The antibody covers a mixed surface on an antibiotic biosynthesis monooxygenase from Vibrio, made up of a helical patch, neighbouring strands rich in charged side chains, and a short loop. All structures here are computed, and each verdict rests on a prediction about the interface rather than on a measured affinity.

Target sequence: MTTLYVTAGLVLSSERPRQEVLAAMRQLTQATLTEPGCVSFEFLAHHADPSRFTLWERWDSEAALDAHYHKAHTRAYLSQGWTRIESLHKHYSLTSPEA

Starting antibody Fv: VH: EVKLLESGGGLVKPGGSLKLSCTASGINIGYLELSWVRQIPEKRLEWVASILRSGKTHYPDSVAGRFTISRDNVRNILYLQMSSLRSEDTALYYCARLNVNNYWGQGTLVTVSS VL: DIVMTQAAFSNPVTLGTSASISCRSTKSILISLGFALLYWYLQKPGQSPQLLIYQFFFLASGVPNRFSSSGSGTDFTLRISRVEAEDVGVYYCAQDQFFPVTFGGGTKLEIK

Computed backbone of the complex, before any changes:
């Protein structure tokens, strides 16, 4: 059992006010934290650029991450185009056998 | 009813310059990622510039250093400043939003010929 | 740069039947199983391109649900069930995972 770490670089891409995007991010976070296999899920605002965010995620498995992309709350967030994904990286800890 | 209208195309000699405009209504262009995409008739589409909501810009190598995308958020106009034009830059130029919304203009023709 | 490859023509189809249009990328643009930053556009004769499908899953506003997208790894398919005369045109795939944004060469859908 190898924890999967995910980082995503995000930038605002909606025509809606930033405040509404933040509300959507909080709603996604609340729902995602209830998913089986979600260890952590947190949007972080960039201190120097208010249009940019980093999403830090930990999942029990790649299967849990895959299931996340099929959840209604995830698809609702994505379909609205609140943010653009500029980068996404999957990692294992340096203590993992896969490292 | 969102409308994008390109203008400023025309005939220009190689090495010349041209500035395209895209006038928007029904949206605030300062909130959106917008792009310029060009097409030679019956050929593939080619992305040539994007400007993000933050104002950061991106270009492919084929136009980097020669083309500059910019916007005037007060007048709600997107621009493409083209310089050092080559014959291979001849195309119909669209302004567009590539994601979520179906916002494409009708295009403005740029012809680079001696 | 990621190259998106499409055949120039689909097999001609009879109205009311299904059509499939394929697109291949030179490397994986897959974010997870069944999800990619993949887009489909239709350019009808004499018109600007129009967005059909964005972010692999989502139909643009006004696009009927007889259009769908599938794929894995580097191979992607646009499926059109119950093809109508208004579906004639050139279909482009595109990826926006990595700059530069790249489009496929387009596939012309023809009716028998």
């Amino acid at each position: 059992m190898t924890t999967l770490y995910v980082t995503a670089g995000l930038v605002l891409s909606s025509e809606r006010p930033r405040q509404e995007v933040l509300a959507a991010m909080r709603q996604l976070t609340q729902a995602t934290l209830t998913e089986p296999g979600c260890v952590s899920f947190e949007f972080l605002a960039h201190h120097a650029d208010p249009s940019r965010f980093t999403l830090w995620e930990r999942w029990d498995s790649e299967a849990a991450l895959d299931a996340h992309y099929h959840k209604a709350h995830t698809r609702a967030y994505l379909s609205q185009g609140w943010t653009r994904i500029e980068s996404l990286h999957k990692h294992y800890s340096l203590t993992s056998p896969e490292a | 009813e969102v409308k994008l209208l390109e203008s400023g195309g025309g005939l220009v000699k190689p090495g010349g310059s041209l500035k395209l405009s895209c006038t928007a209504s029904g949206i605030n262009i300062g909130y959106l990622e917008l792009s310029w995409v060009r097409q030679i008739p019956e050929k593939r589409l080619e992305w040539v510039a994007s400007i993000l909501r933050s104002g950061k810009t991106h270009y492919p190598d084929s136009v980097a250093g020669r083309f500059t995308i910019s916007r005037d958020n007060v007048r709600n106009i997107l621009y493409l400043q083209m310089s050092s034009l080559r014959s291979e830059d001849t195309a119909l130029y669209y302004c567009a939003r590539l994601n979520v919304n179906n916002y494409w203009g009708q295009g403005t023709l740029v012809t680079v010929s001696s | 740069d990621i190259v998106m490859t499409q055949a120039a023509f689909s097999n001609p189809v009879t109205l009311g039947t299904s059509a499939s249009i394929s697109c291949r990328s030179t490397k994986s643009i897959l974010i997870s199983l069944g999800f990619a930053l993949l887009y489909w556009y239709l350019q009808k004769p004499g018109q600007s391109p129009q967005l059909l499908i964005y972010q692999f899953f989502f139909l643009a506003s006004g696009v009927p649900n007889r259009f769908s997208s599938s794929g894995s790894g580097t191979d992607f398919t646009l499926r059109i069930s119950r093809v109508e005369a208004e579906d004639v045109g050139v279909y482009y795939c595109a990826q926006d995972q990595f700059f530069p944004v790249t489009f496929g060469g387009g596939t012309k859908l023809e009716i028998k």

Antibody residues carry the prefix H: for the heavy chain or L: for the light, and are numbered sequentially along each chain. Target residues have no prefix. At the outset, light-chain CDR1 and CDR2 lie against the helices from Asp66 to Ser79, the heavy chain meets the segment from Leu12 to Arg16, and both chains reach Arg84 on a strand. Each mutant is made from, and compared with, the best design so far, called the incumbent.

The pair H:Leu32→Tyr and L:Phe58→Leu is predicted to be strongly deleterious. In the incumbent, H:Leu32 in CDR1 rests against Glu15, while L:Phe58 in CDR2 covers Arg75, Leu78 and Ser79. The mutant cannot be placed confidently on the target. Crowding at the loop or reduced cover of the helix could be responsible.

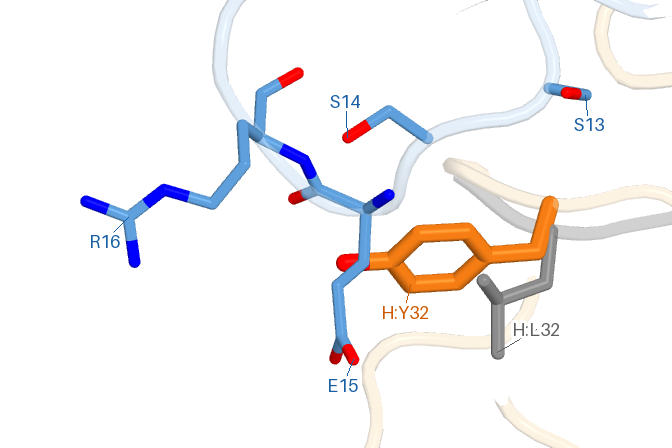
H:Leu32→Tyr, laid onto the earlier pose near Ser13 to Arg16, with the old side chain gray, the new one orange and target residues blue. Each close-up shows one of several predicted models, with close polar atoms joined by dashes; the text counts only contacts that most of the models share.

Combining L:Gly34→Ser with L:Gln97→Asn is predicted to be beneficial. The CDR1 glycine has no steady contact, whereas serine hydrogen-bonds to Asp66 and His70 and also engages Asp66 through its backbone. Nearby, L:Ser32 gains contact with Leu65. In CDR3, L:Gln97 only grazes Glu86 and the asparagine finds no lasting partner. The serine therefore seems the likelier contributor, and both mutations enter the incumbent.

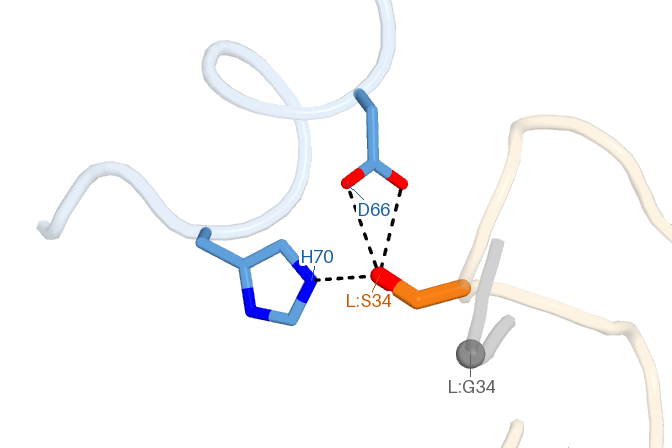
L:Gly34→Ser with target residues Asp66 and His70.

L:Phe35→Tyr together with L:Phe58→Leu gives a mutant in which the change is predicted to be deleterious. Tyrosine preserves the CDR1 ring's packing against Tyr69 and Leu78. Leucine, however, keeps only Ser79 and gives up Arg75 and Leu78, which suggests that this stretch of helix is better covered by a broad, flat ring.

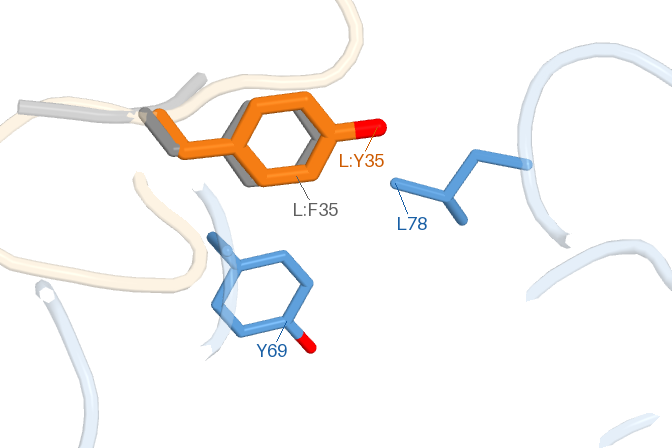
L:Phe35→Tyr with target residues Tyr69 and Leu78.

On its own, L:Phe35→Ser is predicted to be strongly deleterious. A small polar side chain replaces the ring that spans Tyr69 and Leu78, and no reliable binding mode emerges. This single mutation points to L:Phe35 as a hydrophobic anchor.

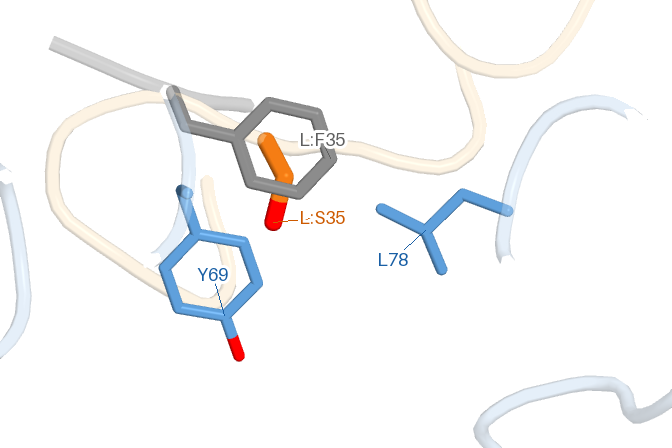
L:Phe35→Ser with target residues Tyr69 and Leu78.

For H:Arg97→Ser with L:Phe58→Val, the predicted effect is strongly deleterious. The mutant has no trustworthy docked structure. The CDR3 arginine makes only marginal contact with Ser13 in the incumbent, so suspicion falls on shrinking the ring over Arg75, Leu78 and Ser79, although the arginine might also support its own loop.

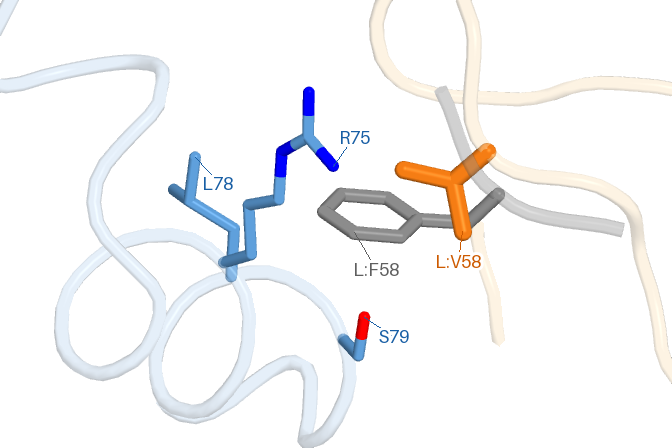
L:Phe58→Val with target residues Arg75, Leu78 and Ser79.

H:Arg53→Leu and L:Ser34→Asp are jointly predicted to be strongly deleterious. The CDR2 arginine lies against Leu12 and hydrogen-bonds to the Ser14 backbone, a bond that a leucine side chain cannot supply. Aspartate would put a negative charge where serine bonds to Asp66. Either could explain why the model settles on no dependable arrangement.

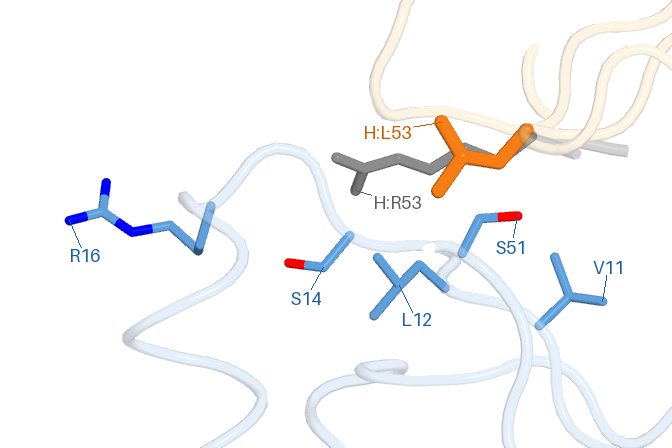
H:Arg53→Leu with target residues Val11, Leu12, Ser14, Arg16 and Ser51.

The single mutation L:Val101→Phe is predicted to be beneficial. Neither side chain at this CDR3 position steadily touches the target, but L:Phe98 now packs against Ile85 and Leu88. The larger residue may act indirectly, by shaping the loop that presents its neighbour to the strand. This mutant becomes the incumbent.

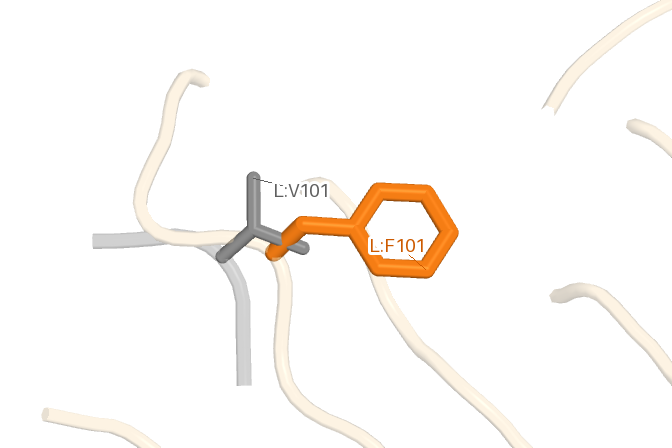
L:Val101→Phe, with no target residue close enough to be drawn.

Pairing H:Glu33→Gly with L:Ser32→Ala is predicted to be deleterious. Glycine removes a CDR1 salt bridge to Arg84. Alanine stays against Asp66 and Tyr69 but loses Leu65 and the serine's hydrogen bond to Asp66. Salt bridges from L:Asp96 to Arg84 and from H:Lys56 to Glu86 also disappear, and new contacts at Gly81 and Ile85 apparently do not compensate.

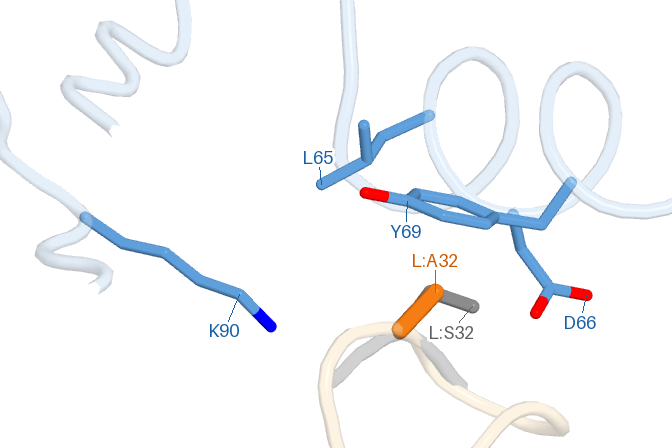
L:Ser32→Ala with target residues Leu65, Asp66, Tyr69 and Lys90.

L:Ser34→Val, tested alone, is predicted to be deleterious. Valine touches His70, but the hydrogen bonds to His70 and Asp66 are gone, and neighbouring contacts with Glu62 and Leu65 lapse. This supports the inference that the site favors a small, uncharged hydrogen-bonding group over a greasy, branched one.

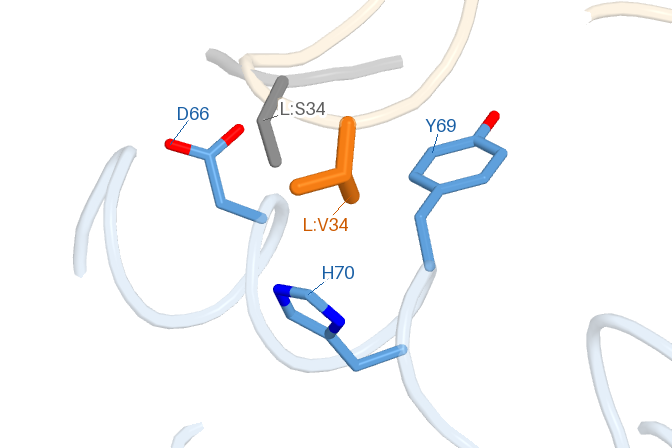
L:Ser34→Val with target residues Asp66, Tyr69 and His70.

With L:Tyr54→Asp and L:Phe58→His, the outcome is predicted to be strongly deleterious. The framework tyrosine packs against Ser79 and hydrogen-bonds to its backbone, whereas the short aspartate makes no steady contact. Histidine merely brushes Arg75, and L:Ser32 loses Leu65 and Tyr69. Replacing both rings appears to loosen the hold on the helices.

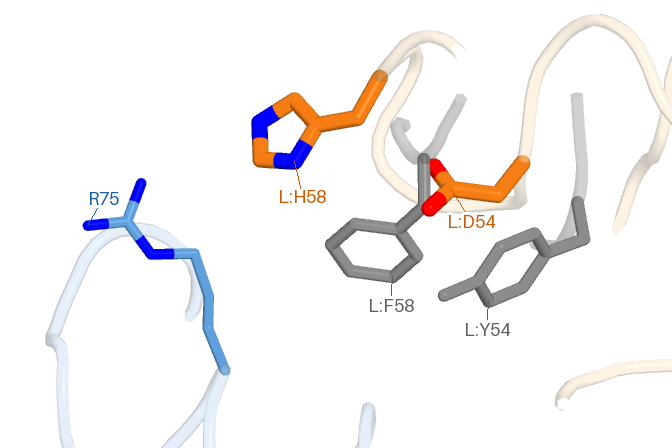
L:Phe58→His and L:Tyr54→Asp with target residue Arg75, the old binder laid onto the new pose.

A mutant bearing H:Leu52→Met and L:Ile31→Pro is predicted to suffer a strongly deleterious effect. Its position on the target is uncertain. In the incumbent, H:Leu52 in CDR2 touches Val11, while L:Ile31 in CDR1 packs against Tyr69 and hydrogen-bonds through its backbone to Lys90. Methionine is a fairly conservative replacement, so distortion of the loop by proline is the more plausible cause.

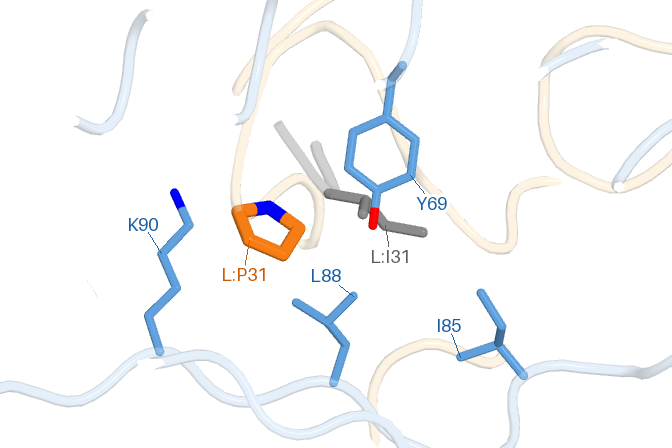
L:Ile31→Pro with target residues Tyr69, Ile85, Leu88 and Lys90.

Together, L:Leu33→Ala and L:Gln55→Trp are predicted to be deleterious. Alanine retains the CDR1 backbone bond and packing at Asp66 but no longer reaches Glu62, and L:Ser32 loses Leu65. In CDR2, tryptophan trades the glutamine's hydrogen bond to the Leu78 backbone for packing against that residue. The two effects cannot be separated.

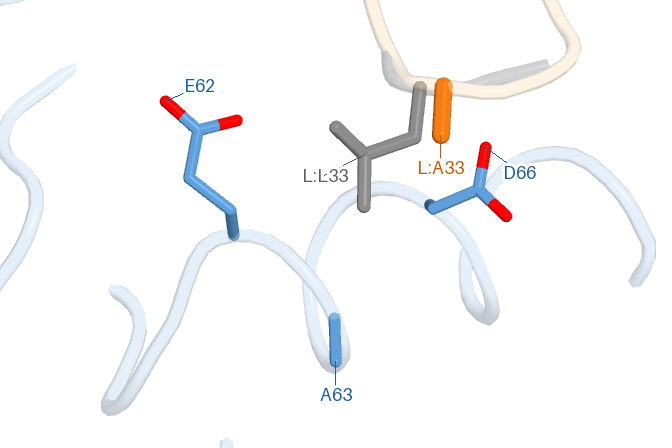
L:Leu33→Ala with target residues Glu62, Ala63 and Asp66.

The combination of H:Leu52→Phe and L:Phe57→Arg is predicted to be strongly deleterious. The new heavy-chain ring keeps Val11 and adds Arg52 and Glu86, but the salt bridge from H:Lys56 to Glu86 is lost. In light-chain CDR2, a ring lying against His70 and Arg75 gives way to an arginine that scarcely reaches His70, perhaps because Arg75 repels it. L:Phe58 also loses Ser79.

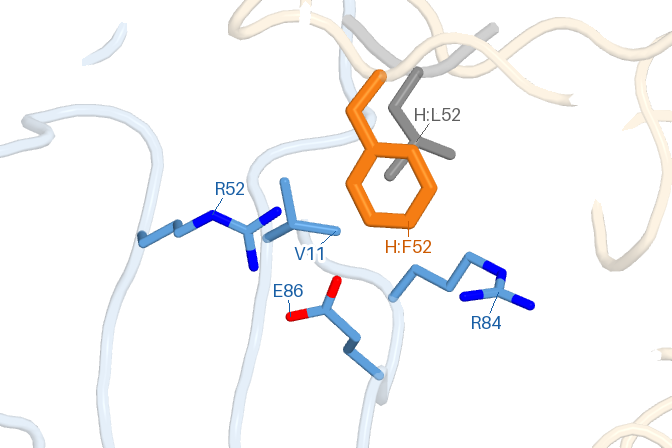
H:Leu52→Phe with target residues Val11, Arg52, Arg84 and Glu86.

Introducing L:Ser32→Gly with L:Phe58→Trp is predicted to be strongly deleterious. Glycine forfeits the serine's packing and its hydrogen bond to Asp66, leaving only glancing contacts. Tryptophan keeps Arg75 but loses Leu78 and Ser79, and the backbone of those two residues loses its bonds from L:Gln55 and L:Tyr54. A larger ring does not appear to cover this helix any better.

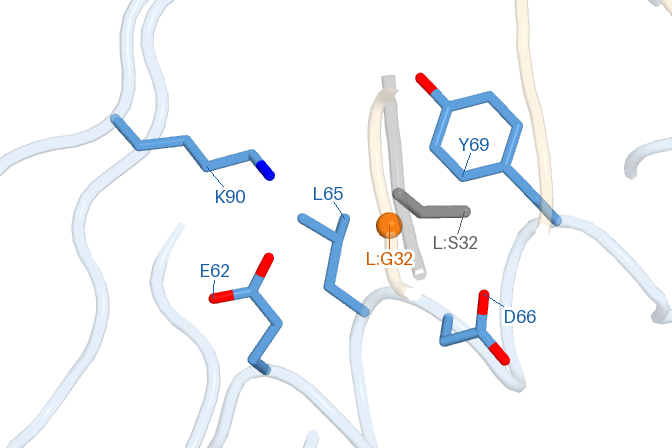
L:Ser32→Gly with target residues Glu62, Leu65, Asp66, Tyr69 and Lys90.

H:Tyr31→Lys plus L:Phe99→Leu is predicted to be deleterious. The CDR1 lysine packs against Glu15 as tyrosine does, but forms no salt bridge despite the opposite charges. In CDR3, leucine loses the ring's contact with Arg84, and L:Phe98 comes away from Ile85 and Glu86. An aromatic face may suit the flat, charged end of Arg84 better than an aliphatic chain.

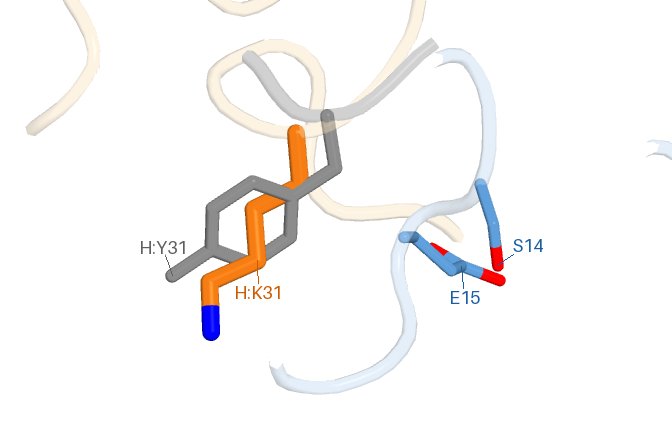
H:Tyr31→Lys with target residues Ser14 and Glu15.

Taken together, H:Leu52→Glu and L:Phe35→Tyr are predicted to be beneficial. Glutamate exchanges packing on Val11 for salt bridges to both Arg52 and Arg84, although it sits near the like-charged Glu86. Tyrosine maintains the contacts with Tyr69 and Leu78. L:Asn97 now engages Arg84 and H:Val100 meets Gly81, while the salt bridges of H:Lys56 and L:Asp96 are lost. Charge pairing by the glutamate is the likeliest explanation, though it is not tested alone. Both mutations are kept.

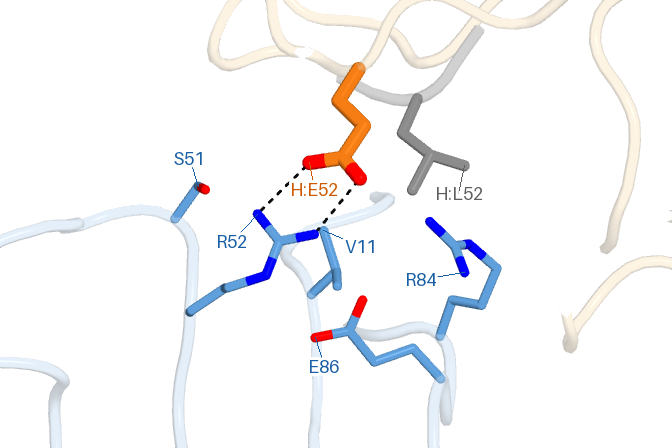
H:Leu52→Glu with target residues Val11, Ser51, Arg52, Arg84 and Glu86.

This mutant is the best design overall, carrying H:Leu52→Glu, L:Gly34→Ser, L:Phe35→Tyr, L:Gln97→Asn and L:Val101→Phe. Its interface is modelled with confidence and is predicted to be far better than the starting one.

Final antibody Fv: VH: EVKLLESGGGLVKPGGSLKLSCTASGINIGYLELSWVRQIPEKRLEWVASIERSGKTHYPDSVAGRFTISRDNVRNILYLQMSSLRSEDTALYYCARLNVNNYWGQGTLVTVSS VL: DIVMTQAAFSNPVTLGTSASISCRSTKSILISLSYALLYWYLQKPGQSPQLLIYQFFFLASGVPNRFSSSGSGTDFTLRISRVEAEDVGVYYCAQDNFFPFTFGGGTKLEIK

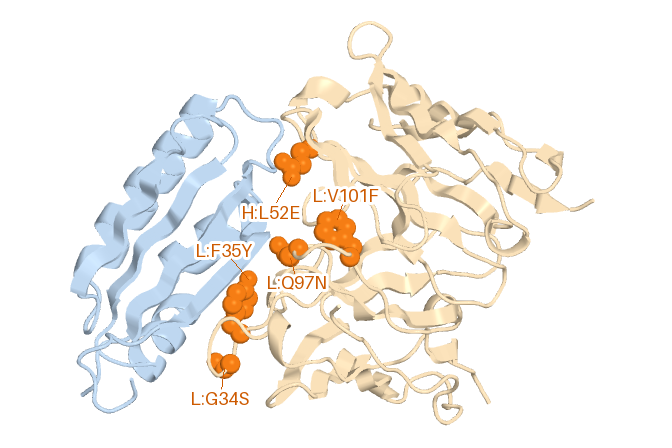
The final complex, with the target pale blue, the binder pale orange and side chains that differ from the start as orange spheres.

On the helices, the predictions favor aromatic cover beside small polar groups. Tyr69 and Leu78 call for a ring at L:35, either phenylalanine or tyrosine. L:Tyr54, L:Phe57 and L:Phe58 cover the stretch from His70 to Ser79, and every mutant that replaces L:Phe58 fares worse, though always with a second mutation present. Asp66 and His70 are best served by the hydroxyls of L:Ser32 and L:Ser34, on a loop that also keeps L:Ile31 and L:Leu33.

On the strands, the predictions favor acids at H:33 and H:52 facing Arg84 and Arg52, with rings at L:98 and L:99, the former apparently helped by L:Phe101. H:Arg53 supplies hydrogen bonds to the backbone of the target's loop. The models discourage shrinking the ring at L:35 or replacing the hydroxyl at L:34 with a hydrophobic group. Less certainly, since these come from paired mutations, they also discourage an acid beside Asp66, a positive charge beside Arg75 and proline at L:31.